A phenylalanine on a β-strand of the eukaryotic protein 6542_t:CDS:1 lies at the centre of the site addressed here by a 70-residue minibinder. All structures and binding effects are computed rather than measured.

Target sequence: MSLYFRVKNRRTTIFVTSNPQDEIYSIHKVLSSIISKDPKHIRLYNGDNLLDAGQTVESAGLTDEMVLGMTTFDEETDKWEELQIDKPEPADYEVSSYDEDNYGKGKAKA

Starting binder: GIKFIKEKEDKNLKVKFGKNKNGNYILVIYDLRKPGEREIIILIVTDEILERIPEEYKILARLAFELLRQ

This is the structural model for those sequences.
């Protein structure tokens, strides 16, 4: 039975599905086809924990309906993006709501 | 990337619909309902995703497709 995840980067949410036996890298490949990044230039997180792309979805402990964080490698700055997930409500986290025209670098502005 | 086929916008939503190089249809929804707070929702348009996602996103997808049909 397949699982679905919400992959979040800043103000963007991407819904993807996978099977428990799939490698996490297969999710990188799906995201690559959407955001035009090399799959090796995508990182996925469960909370603050970077997921090992070589593990299966099941062995990484991922469960249905989980929220995953995403960052990408910025070839122009030669640096990985910092993990940031914007939240719509006041929360314990330092992440806040932003308008799209002044968030900094990245594609979330689109 | 995505080769966009159709785009529509009203006061609530901006919607782009296209196809990636793998042949998947992609729906991109910019939620404009809160000034200064814009969320971007991206769906691969399959029956599985549309059936299983939370109700609020099913509603957004329906509104997005209705807007695209205008």
């Amino acid at each position: 039975m397949s699982l679905y995840f919400r992959v979040k980067n800043r103000r963007t949410t991407i819904f993807v599905t996978s099977n428990p036996q799939d490698e996490i890298y297969s999710i990188h490949k799906v995201l690559s086809s959407i955001i035009s990044k090399d799959p090796k230039h995508i990182r996925l997180y469960n909370g603050d924990n970077l997921l090992d792309a070589g593990q299966t979805v099941e062995s990484a402990g991922l469960t249905d309906e989980m929220v995953l964080g995403m960052t990408t490698f910025d070839e122009e700055t030669d640096k990985w993006e910092e993990l940031q997930i914007d939240k719509p409500e006041p929360a314990d986290y330092e992440v806040s709501s932003y308008d799209e025209d002044n968030y900094g670098k990245g594609k979330a502005k689109a | 990337g995505i080769k966009f086929i159709k785009e529509k916008e009203d006061k609530n939503l901006k919607v782009k619909f296209g196809k990636n190089k793998n042949g998947n249809y992609i729906l991109v929804i910019y939620d404009l309902r809160k000034p200064g707070e814009r969320e971007i929702i991206i769906l691969i348009v399959t029956d599985e995703i549309l059936e299983r996602i939370p109700e609020e996103y099913k509603i957004l997808a329906r509104l997005a497709f209705e807007l695209l049909r205008q």

In the starting model, the binder's fourth strand pairs with the backbone of target Arg11, Thr13 and Phe15. Binder Ile41, Leu43, Ile49, Ile53 and Tyr57 surround the Phe15 ring, while binder Ile2, Ile26, Ile42 and Ile44 cover target Ile34. Each variant is made from, and compared with, the best design so far, called the reference.

The first variant combines G1D, I2S and R52P. Binder Gly1 hydrogen-bonds to target Ser36, Ile2 rests on target Ile34, and Arg52, in the first helix, engages target Ser2, Tyr4 and Asp64. There is reason to expect that these mutations make binding far weaker. The variant cannot be placed reliably on the target, so its contacts are unknown. Proline cannot keep the salt bridge to target Asp64 and may distort the helix, but the N-terminal mutations could also contribute.

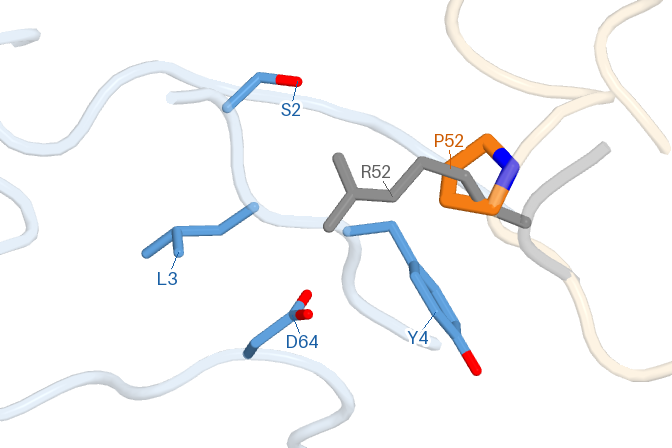
R52P, laid onto the reference pose beside target Ser2, Leu3, Tyr4 and Asp64, with the old side chain gray, the new one orange and target residues blue. These views use one predicted model apiece and draw its polar contacts as dashes; the text counts only contacts that most of the models share.

I49M alters a first-helix residue that lies against target Phe15 and Thr17. The predicted interaction is essentially undisturbed. In a shifted pose, methionine keeps Phe15 and trades Thr17 for target Val16, suggesting that another hydrophobic shape can serve here.

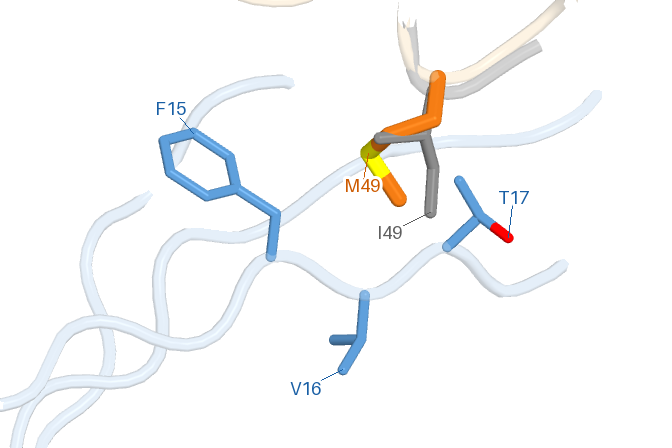
I49M with target Phe15, Val16 and Thr17.

Y30M replaces a third-strand tyrosine that has no lasting contact with the target. Relative to the reference, the modelled interaction is neither stronger nor weaker. Methionine is similarly unengaged, which probably explains the result.

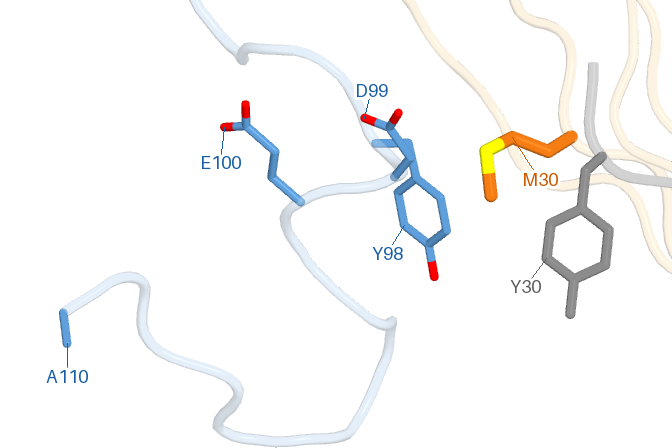
Y30M with target Tyr98, Asp99, Glu100 and Ala110.

G36W puts a large ring on a loop position that grazes target Arg11. Variant and reference are about equivalent in predicted binding. The pose shifts and binder Glu39 gains a hydrogen bond to target Thr13, but the tryptophan only skims Arg11 and apparently finds little surface to bury.

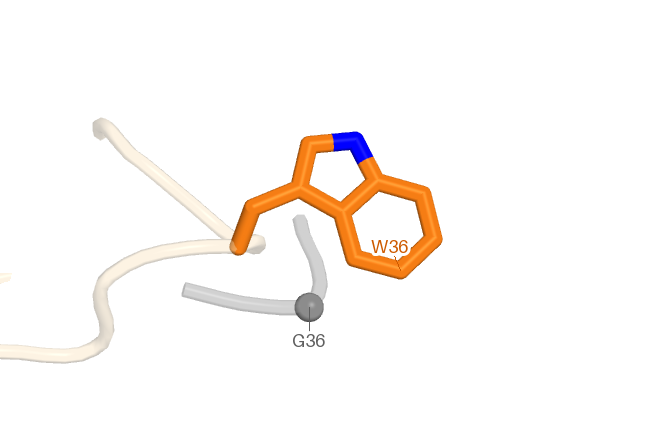
G36W, with the old binder laid onto the new pose and no target residue near enough to draw.

E37D, I40L and I44G are introduced together. Binder Glu37 brushes target Arg11; on the fourth strand, Ile40 pairs with the target backbone and touches Thr12, and Ile44 meets target Ile34. The combination seems to hurt predicted binding severely. Leu40 preserves the pairing, but the pose moves, Gly44 gives up the Ile34 contact, and Asp37 lies near target Glu89. Lost packing, a more flexible strand and charge repulsion are all plausible causes.

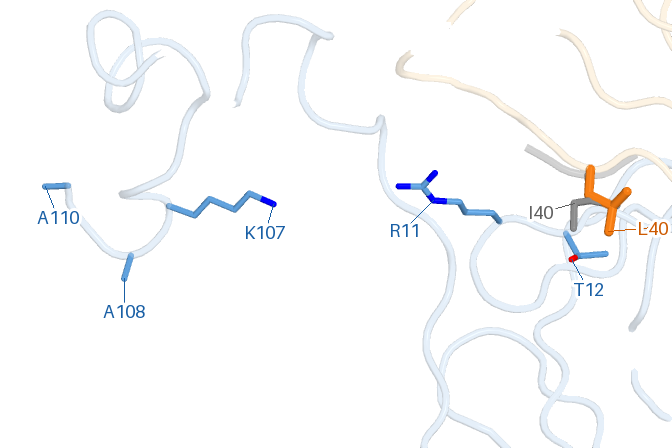
I40L with target Arg11, Thr12, Lys107, Ala108 and Ala110.

The next variant carries G36Y, I44Y and E48T. Binder Gly36 sits at the edge of target Arg11, Ile44 contacts target Ile34, and Glu48 in the first helix hydrogen-bonds to target Ser2. Their computed effect is to weaken binding greatly. Tyr44 reaches target Val30, Ser33 and Ile34, whereas Tyr36 makes no stable contact and Thr48 loses the hydrogen bond. That loss or the bulk at position 44 may be responsible; the extra contacts are evidently not enough.

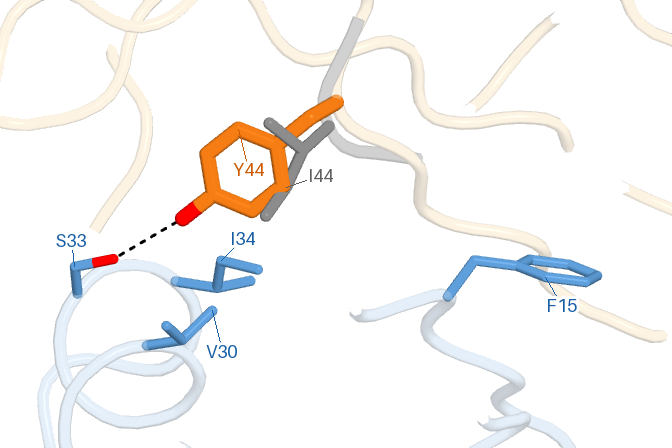
I44Y with target Phe15, Val30, Ser33 and Ile34.

I40N places a polar side chain where isoleucine leans on target Thr12 and pairs with target Arg11 and Thr13. Binding is expected to be neither stronger nor weaker. Asparagine retains these contacts and adds a hydrogen bond to Thr12, so the position appears to work mainly through its backbone.

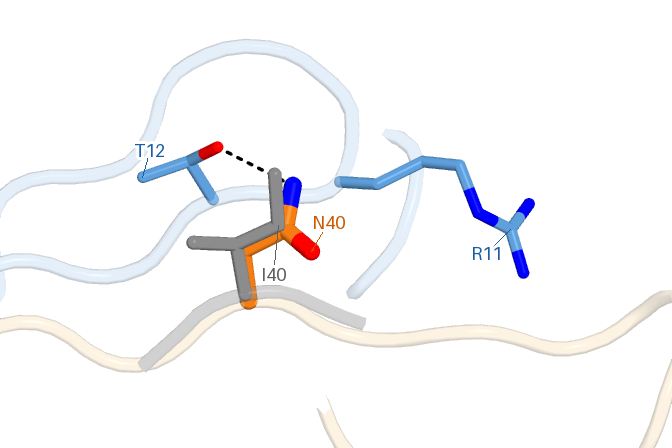
I40N with target Arg11 and Thr12, the old binder laid onto the new pose.

R38E, I40K and E56G change a loop arginine that skims target Arg11, the strand residue beside target Thr12, and a second-helix glutamate with no steady partner. With these mutations, the predicted interaction is reinforced, and the variant becomes the reference. Lys40 keeps the strand pairing, and Gly56 grazes target Val95. In the shifted pose, Glu38 forms a backbone hydrogen bond to target Arg11, Glu37 forms another to target Lys87, and Glu39 bonds to target Thr13. A more acidic loop may suit this basic patch, although no mutation is isolated.

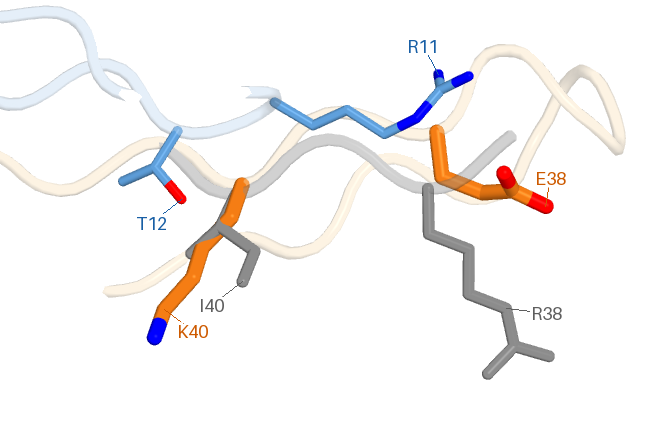
I40K and R38E with target Arg11 and Thr12, the old binder laid onto the new pose.

I53M modifies the loop between the binder's helices, where isoleucine touches target Phe15. Relative to the new reference, computed binding is about the same. Methionine still meets the ring and seems an adequate substitute, although binder Ile2 leaves target Ile34 and Arg52 loses a backbone bond to target Tyr4.

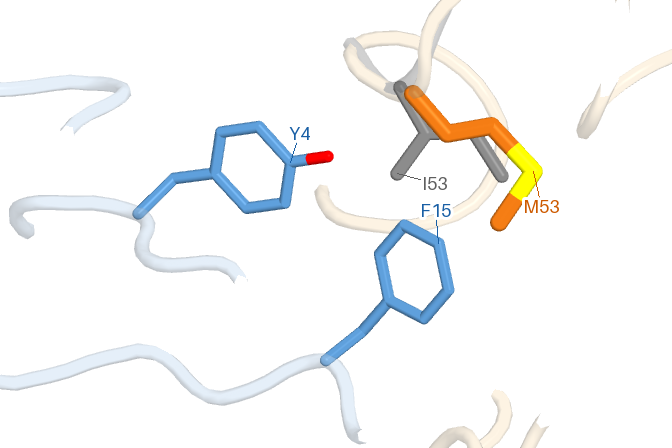
I53M with target Tyr4 and Phe15.

I44P affects a fourth-strand isoleucine that now makes only glancing contact with target Phe15 and Val30. Against the reference, the prediction is stronger binding, and the mutation is carried forward. Proline settles against Phe15. Elsewhere, binder Glu37 and Glu39 form salt bridges with target Lys87 and Lys8, respectively, and binder Arg33 bonds to the backbone of target Asp92. The compact, rigid ring may fit here because position 44 lies beyond the paired stretch, where its missing amide hydrogen costs no bond to the target.

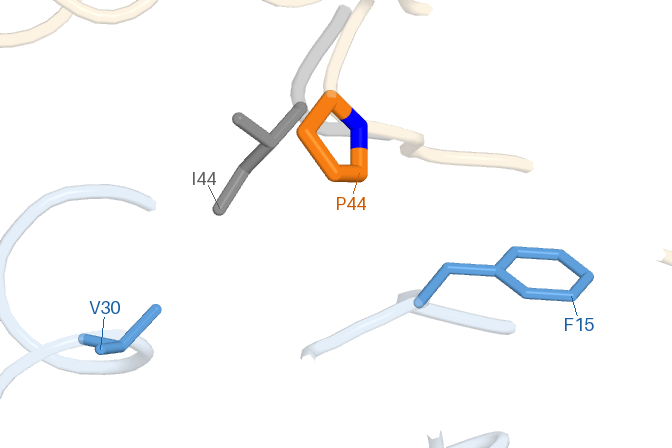
I44P with target Phe15 and Val30.

G56R adds a long, charged side chain to the second helix, where glycine brushes target Ala91 and Tyr93. It seems binding-neutral in the model. Arg56 finds no stable partner, and binder Tyr57 gains contact with target Glu89. Binder Arg33 loses target Asp92, and Glu39 loses target Lys8 and Thr13, so those polar links appear dispensable or replaceable.

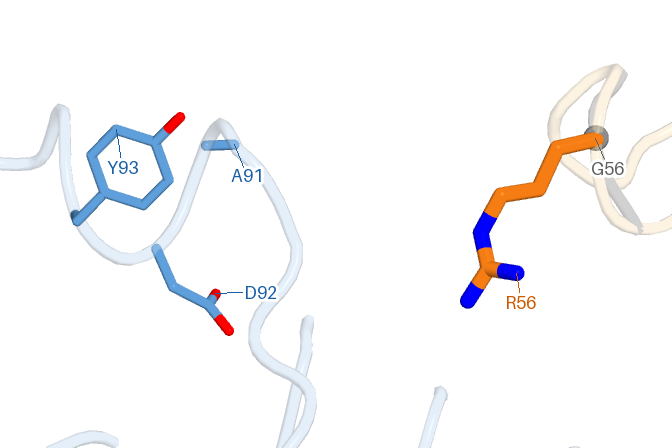
G56R with target Ala91, Asp92 and Tyr93.

I42M changes the strand residue that pairs with target Thr13 and Phe15 and nestles against target Ile14 and Ile34. Its predicted effect is to leave binding much as it is. Methionine reproduces all these contacts, presumably because its flexible, nonpolar chain adapts to the same hydrophobic patch.

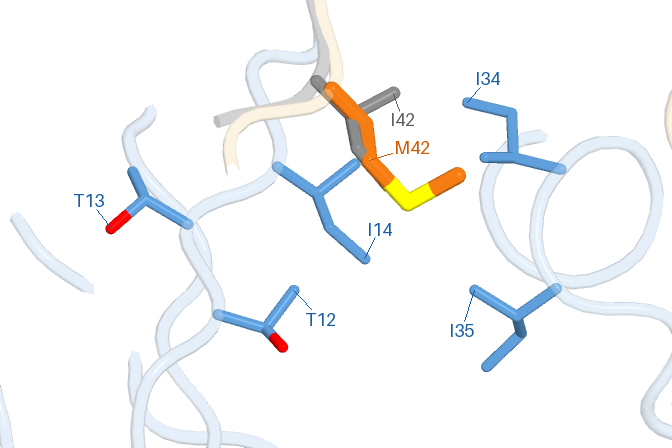
I42M with target Thr12, Thr13, Ile14, Ile34 and Ile35.

L43H replaces the adjacent leucine, which lies against target Phe15. There is reason to expect much weaker binding. Histidine contacts target Ile34 instead, the pose shifts, and binder Gly1 and Asn20 lose their hydrogen bonds to target Ser33. New contacts from binder Glu38 and Glu39 do not compensate. The polar ring is probably a poor fit for the hydrophobic cluster around Phe15.

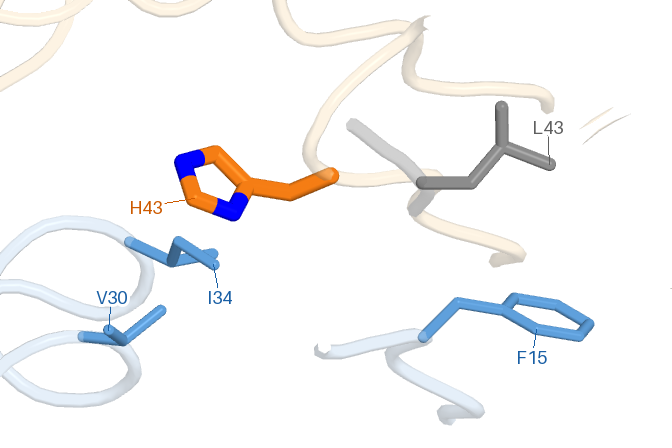
L43H with target Phe15, Val30 and Ile34.

E38D, K40H and Y57R form the next variant. Binder Glu38 and Lys40 make backbone bonds to target Arg11, while Tyr57, in the second helix, hydrogen-bonds to target Lys8 and touches target Phe15, Pro90 and Ala91. The modelled interaction is severely undermined. Asp38 forms a salt bridge with Arg11, and His40 maintains the pairing. Arg57 still touches Phe15 and bridges to target Glu89, but brings positive charge close to Lys8. Repulsion and lost aromatic packing are plausible causes, though the three mutations cannot be separated.

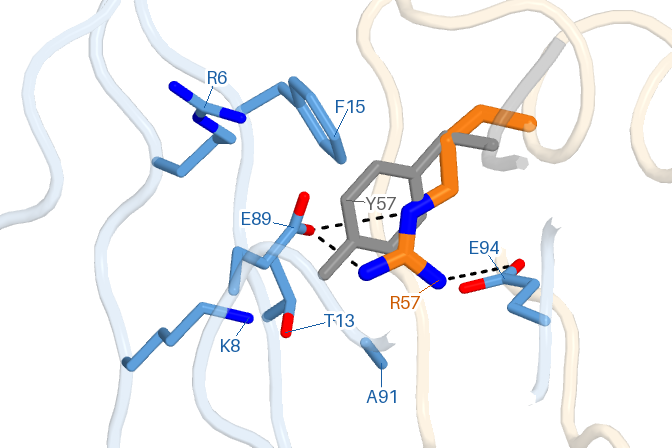
Y57R with target Arg6, Lys8, Thr13, Phe15, Glu89, Ala91 and Glu94.

N20D puts a charge on a second-strand residue that hydrogen-bonds to target Ser33. Relative to the reference, predicted affinity is about unchanged. Aspartate keeps only a faint contact with Ser33, suggesting that this hydrogen bond contributes little.

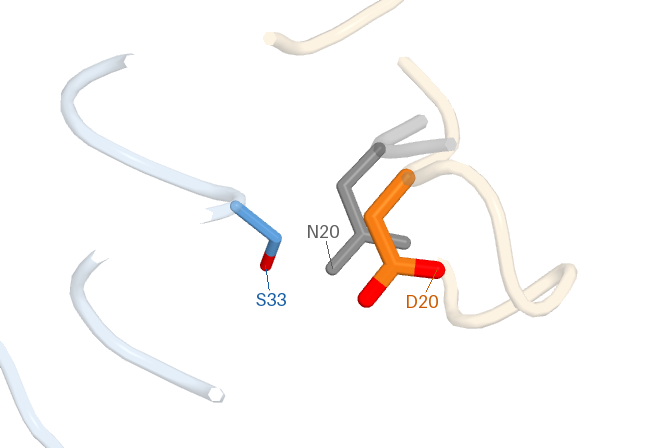
N20D with target Ser33.

R33L, E39D and L63M span a loop, the fourth strand and the second helix. Binder Arg33 bonds to target Asp92, Glu39 engages target Lys8, Thr13 and Lys87, and Leu63 rests on target Tyr98. Against the reference, computed binding is weaker. Leu33 and Met63 both contact Tyr98, Met63 also reaches target Tyr103, and Asp39 bridges to target Arg11 and Lys87. The pose shifts, and binder Gly36 and Glu37 lose their bonds to these two basic residues, which may outweigh the gains along the target's tail.

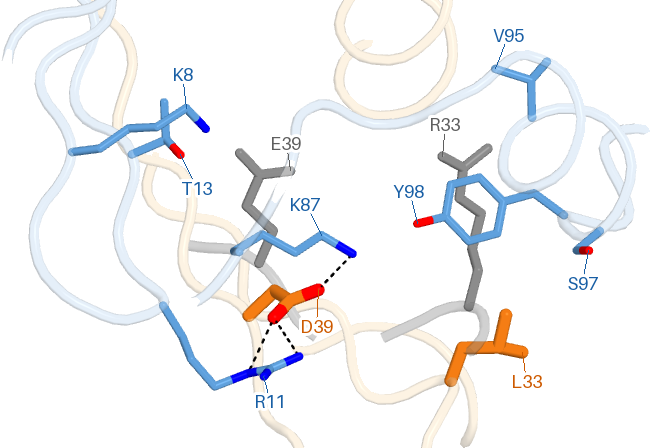
E39D and R33L with target Lys8, Arg11, Thr13, Lys87 and Tyr98.

I42V, I49T and E55Y are then combined. Binder Ile42 contacts target Ile14 and Ile34, Ile49 now lies against target Tyr4 and Thr17, and Glu55 in the second helix has no regular partner. The set seems to hurt modelled binding badly. Val42 keeps its contacts and Tyr55 reaches target Lys105, but Thr49 only grazes Thr17, and the shifted pose lacks the salt bridges of binder Glu37 and Glu39. Reduced hydrophobic packing at position 49 is a possible, untested explanation.

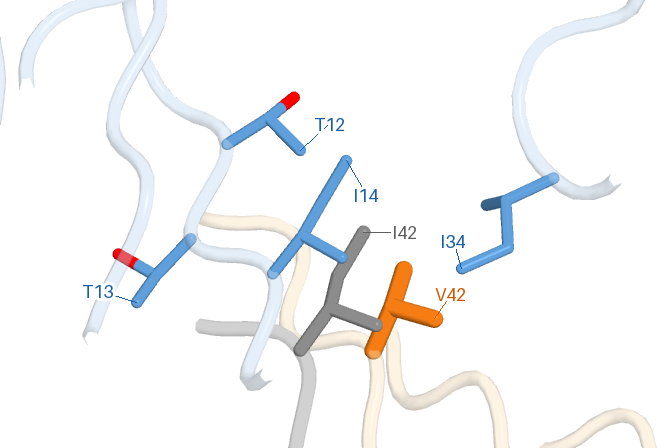
I42V with target Thr12, Thr13, Ile14 and Ile34.

G1S, N20D and E38R alter hydrogen-bonding residues: Gly1 links to target Ser33 and Ser36, Asn20 to target Ser33, and Glu38 to target Arg11. Their expected effect is to weaken binding. Ser1 keeps only Ser33, Asp20 disengages, and Arg38 loses the backbone bond to Arg11. Since N20D alone is neutral, the other mutations are likelier causes, with arginine perhaps disfavored beside the target's own arginine.

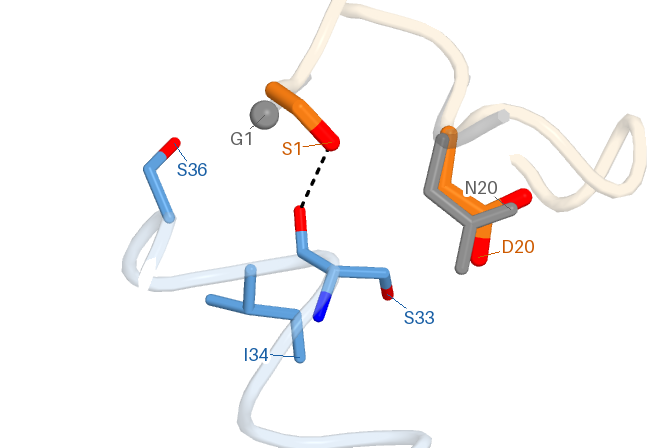
G1S and N20D with target Ser33, Ile34 and Ser36.

E39D alone shortens the acidic side chain that bridges to target Lys8, hydrogen-bonds to target Thr13 and leans on target Lys87. There is reason to expect that it makes binding weaker. Asp39 again switches to salt bridges with target Arg11 and Lys87, while binder Gly36 and Glu37 lose their backbone bonds to them. Because the Lys8 and Thr13 links disappear without penalty in G56R, this rearrangement of the loop may be the greater cost.

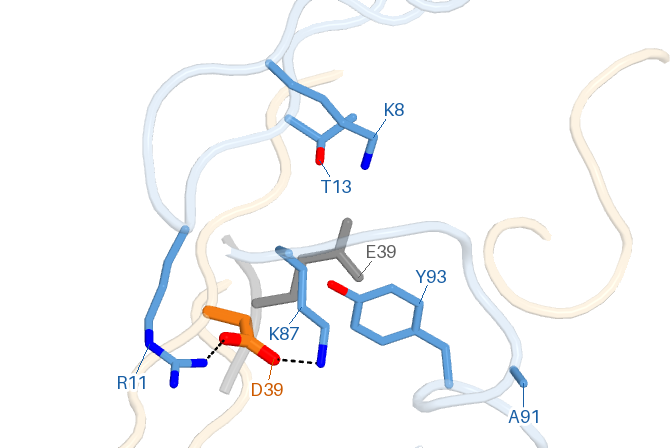
E39D with target Lys8, Arg11, Thr13, Lys87, Ala91 and Tyr93.

The best design carries R38E, I40K, I44P and E56G. It is predicted to bind far better than the starting binder, and its interface is modelled with confidence.

Final binder: GIKFIKEKEDKNLKVKFGKNKNGNYILVIYDLRKPGEEEKIILPVTDEILERIPEGYKILARLAFELLRQ

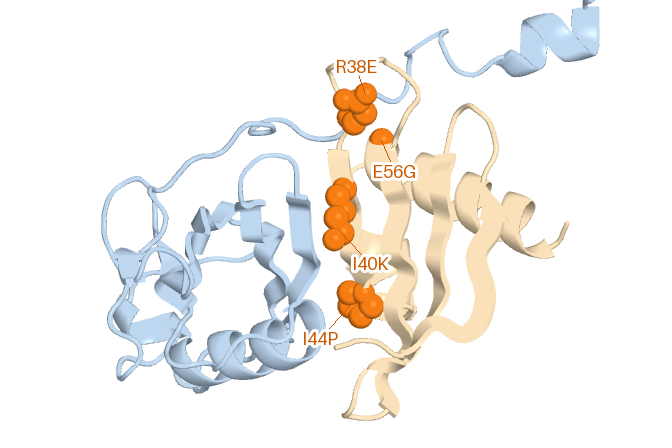
The final complex, with the target pale blue, the binder pale orange and side chains that differ from the start as orange spheres.

The predictions favor a binder that pairs a strand with target Arg11, Thr13 and Phe15 and surrounds the Phe15 ring with nonpolar side chains. Binder positions 40 and 42 supply the pairing: the former tolerates polar residues, while the latter accepts isoleucine or methionine against target Ile14 and Ile34. Binder Ile41, Leu43, Pro44, Ile53 and Tyr57 enclose the ring, with single mutations supporting leucine at 43 and proline at 44 most directly. Positions 49 and 53 take isoleucine or methionine about equally well.

Around this core, the models favor glutamates at binder positions 37 to 39, facing target Lys8, Arg11 and Lys87. Binder Glu48 and Arg52 hold the other flank at target Ser2, Tyr4 and Asp64, although neither is tested alone. The clearest changes to avoid are histidine at 43 and aspartate at 39. Combined mutations also argue, less directly, against glycine or tyrosine at 44, threonine at 48 or 49, proline at 52, and arginine at 38 or 57.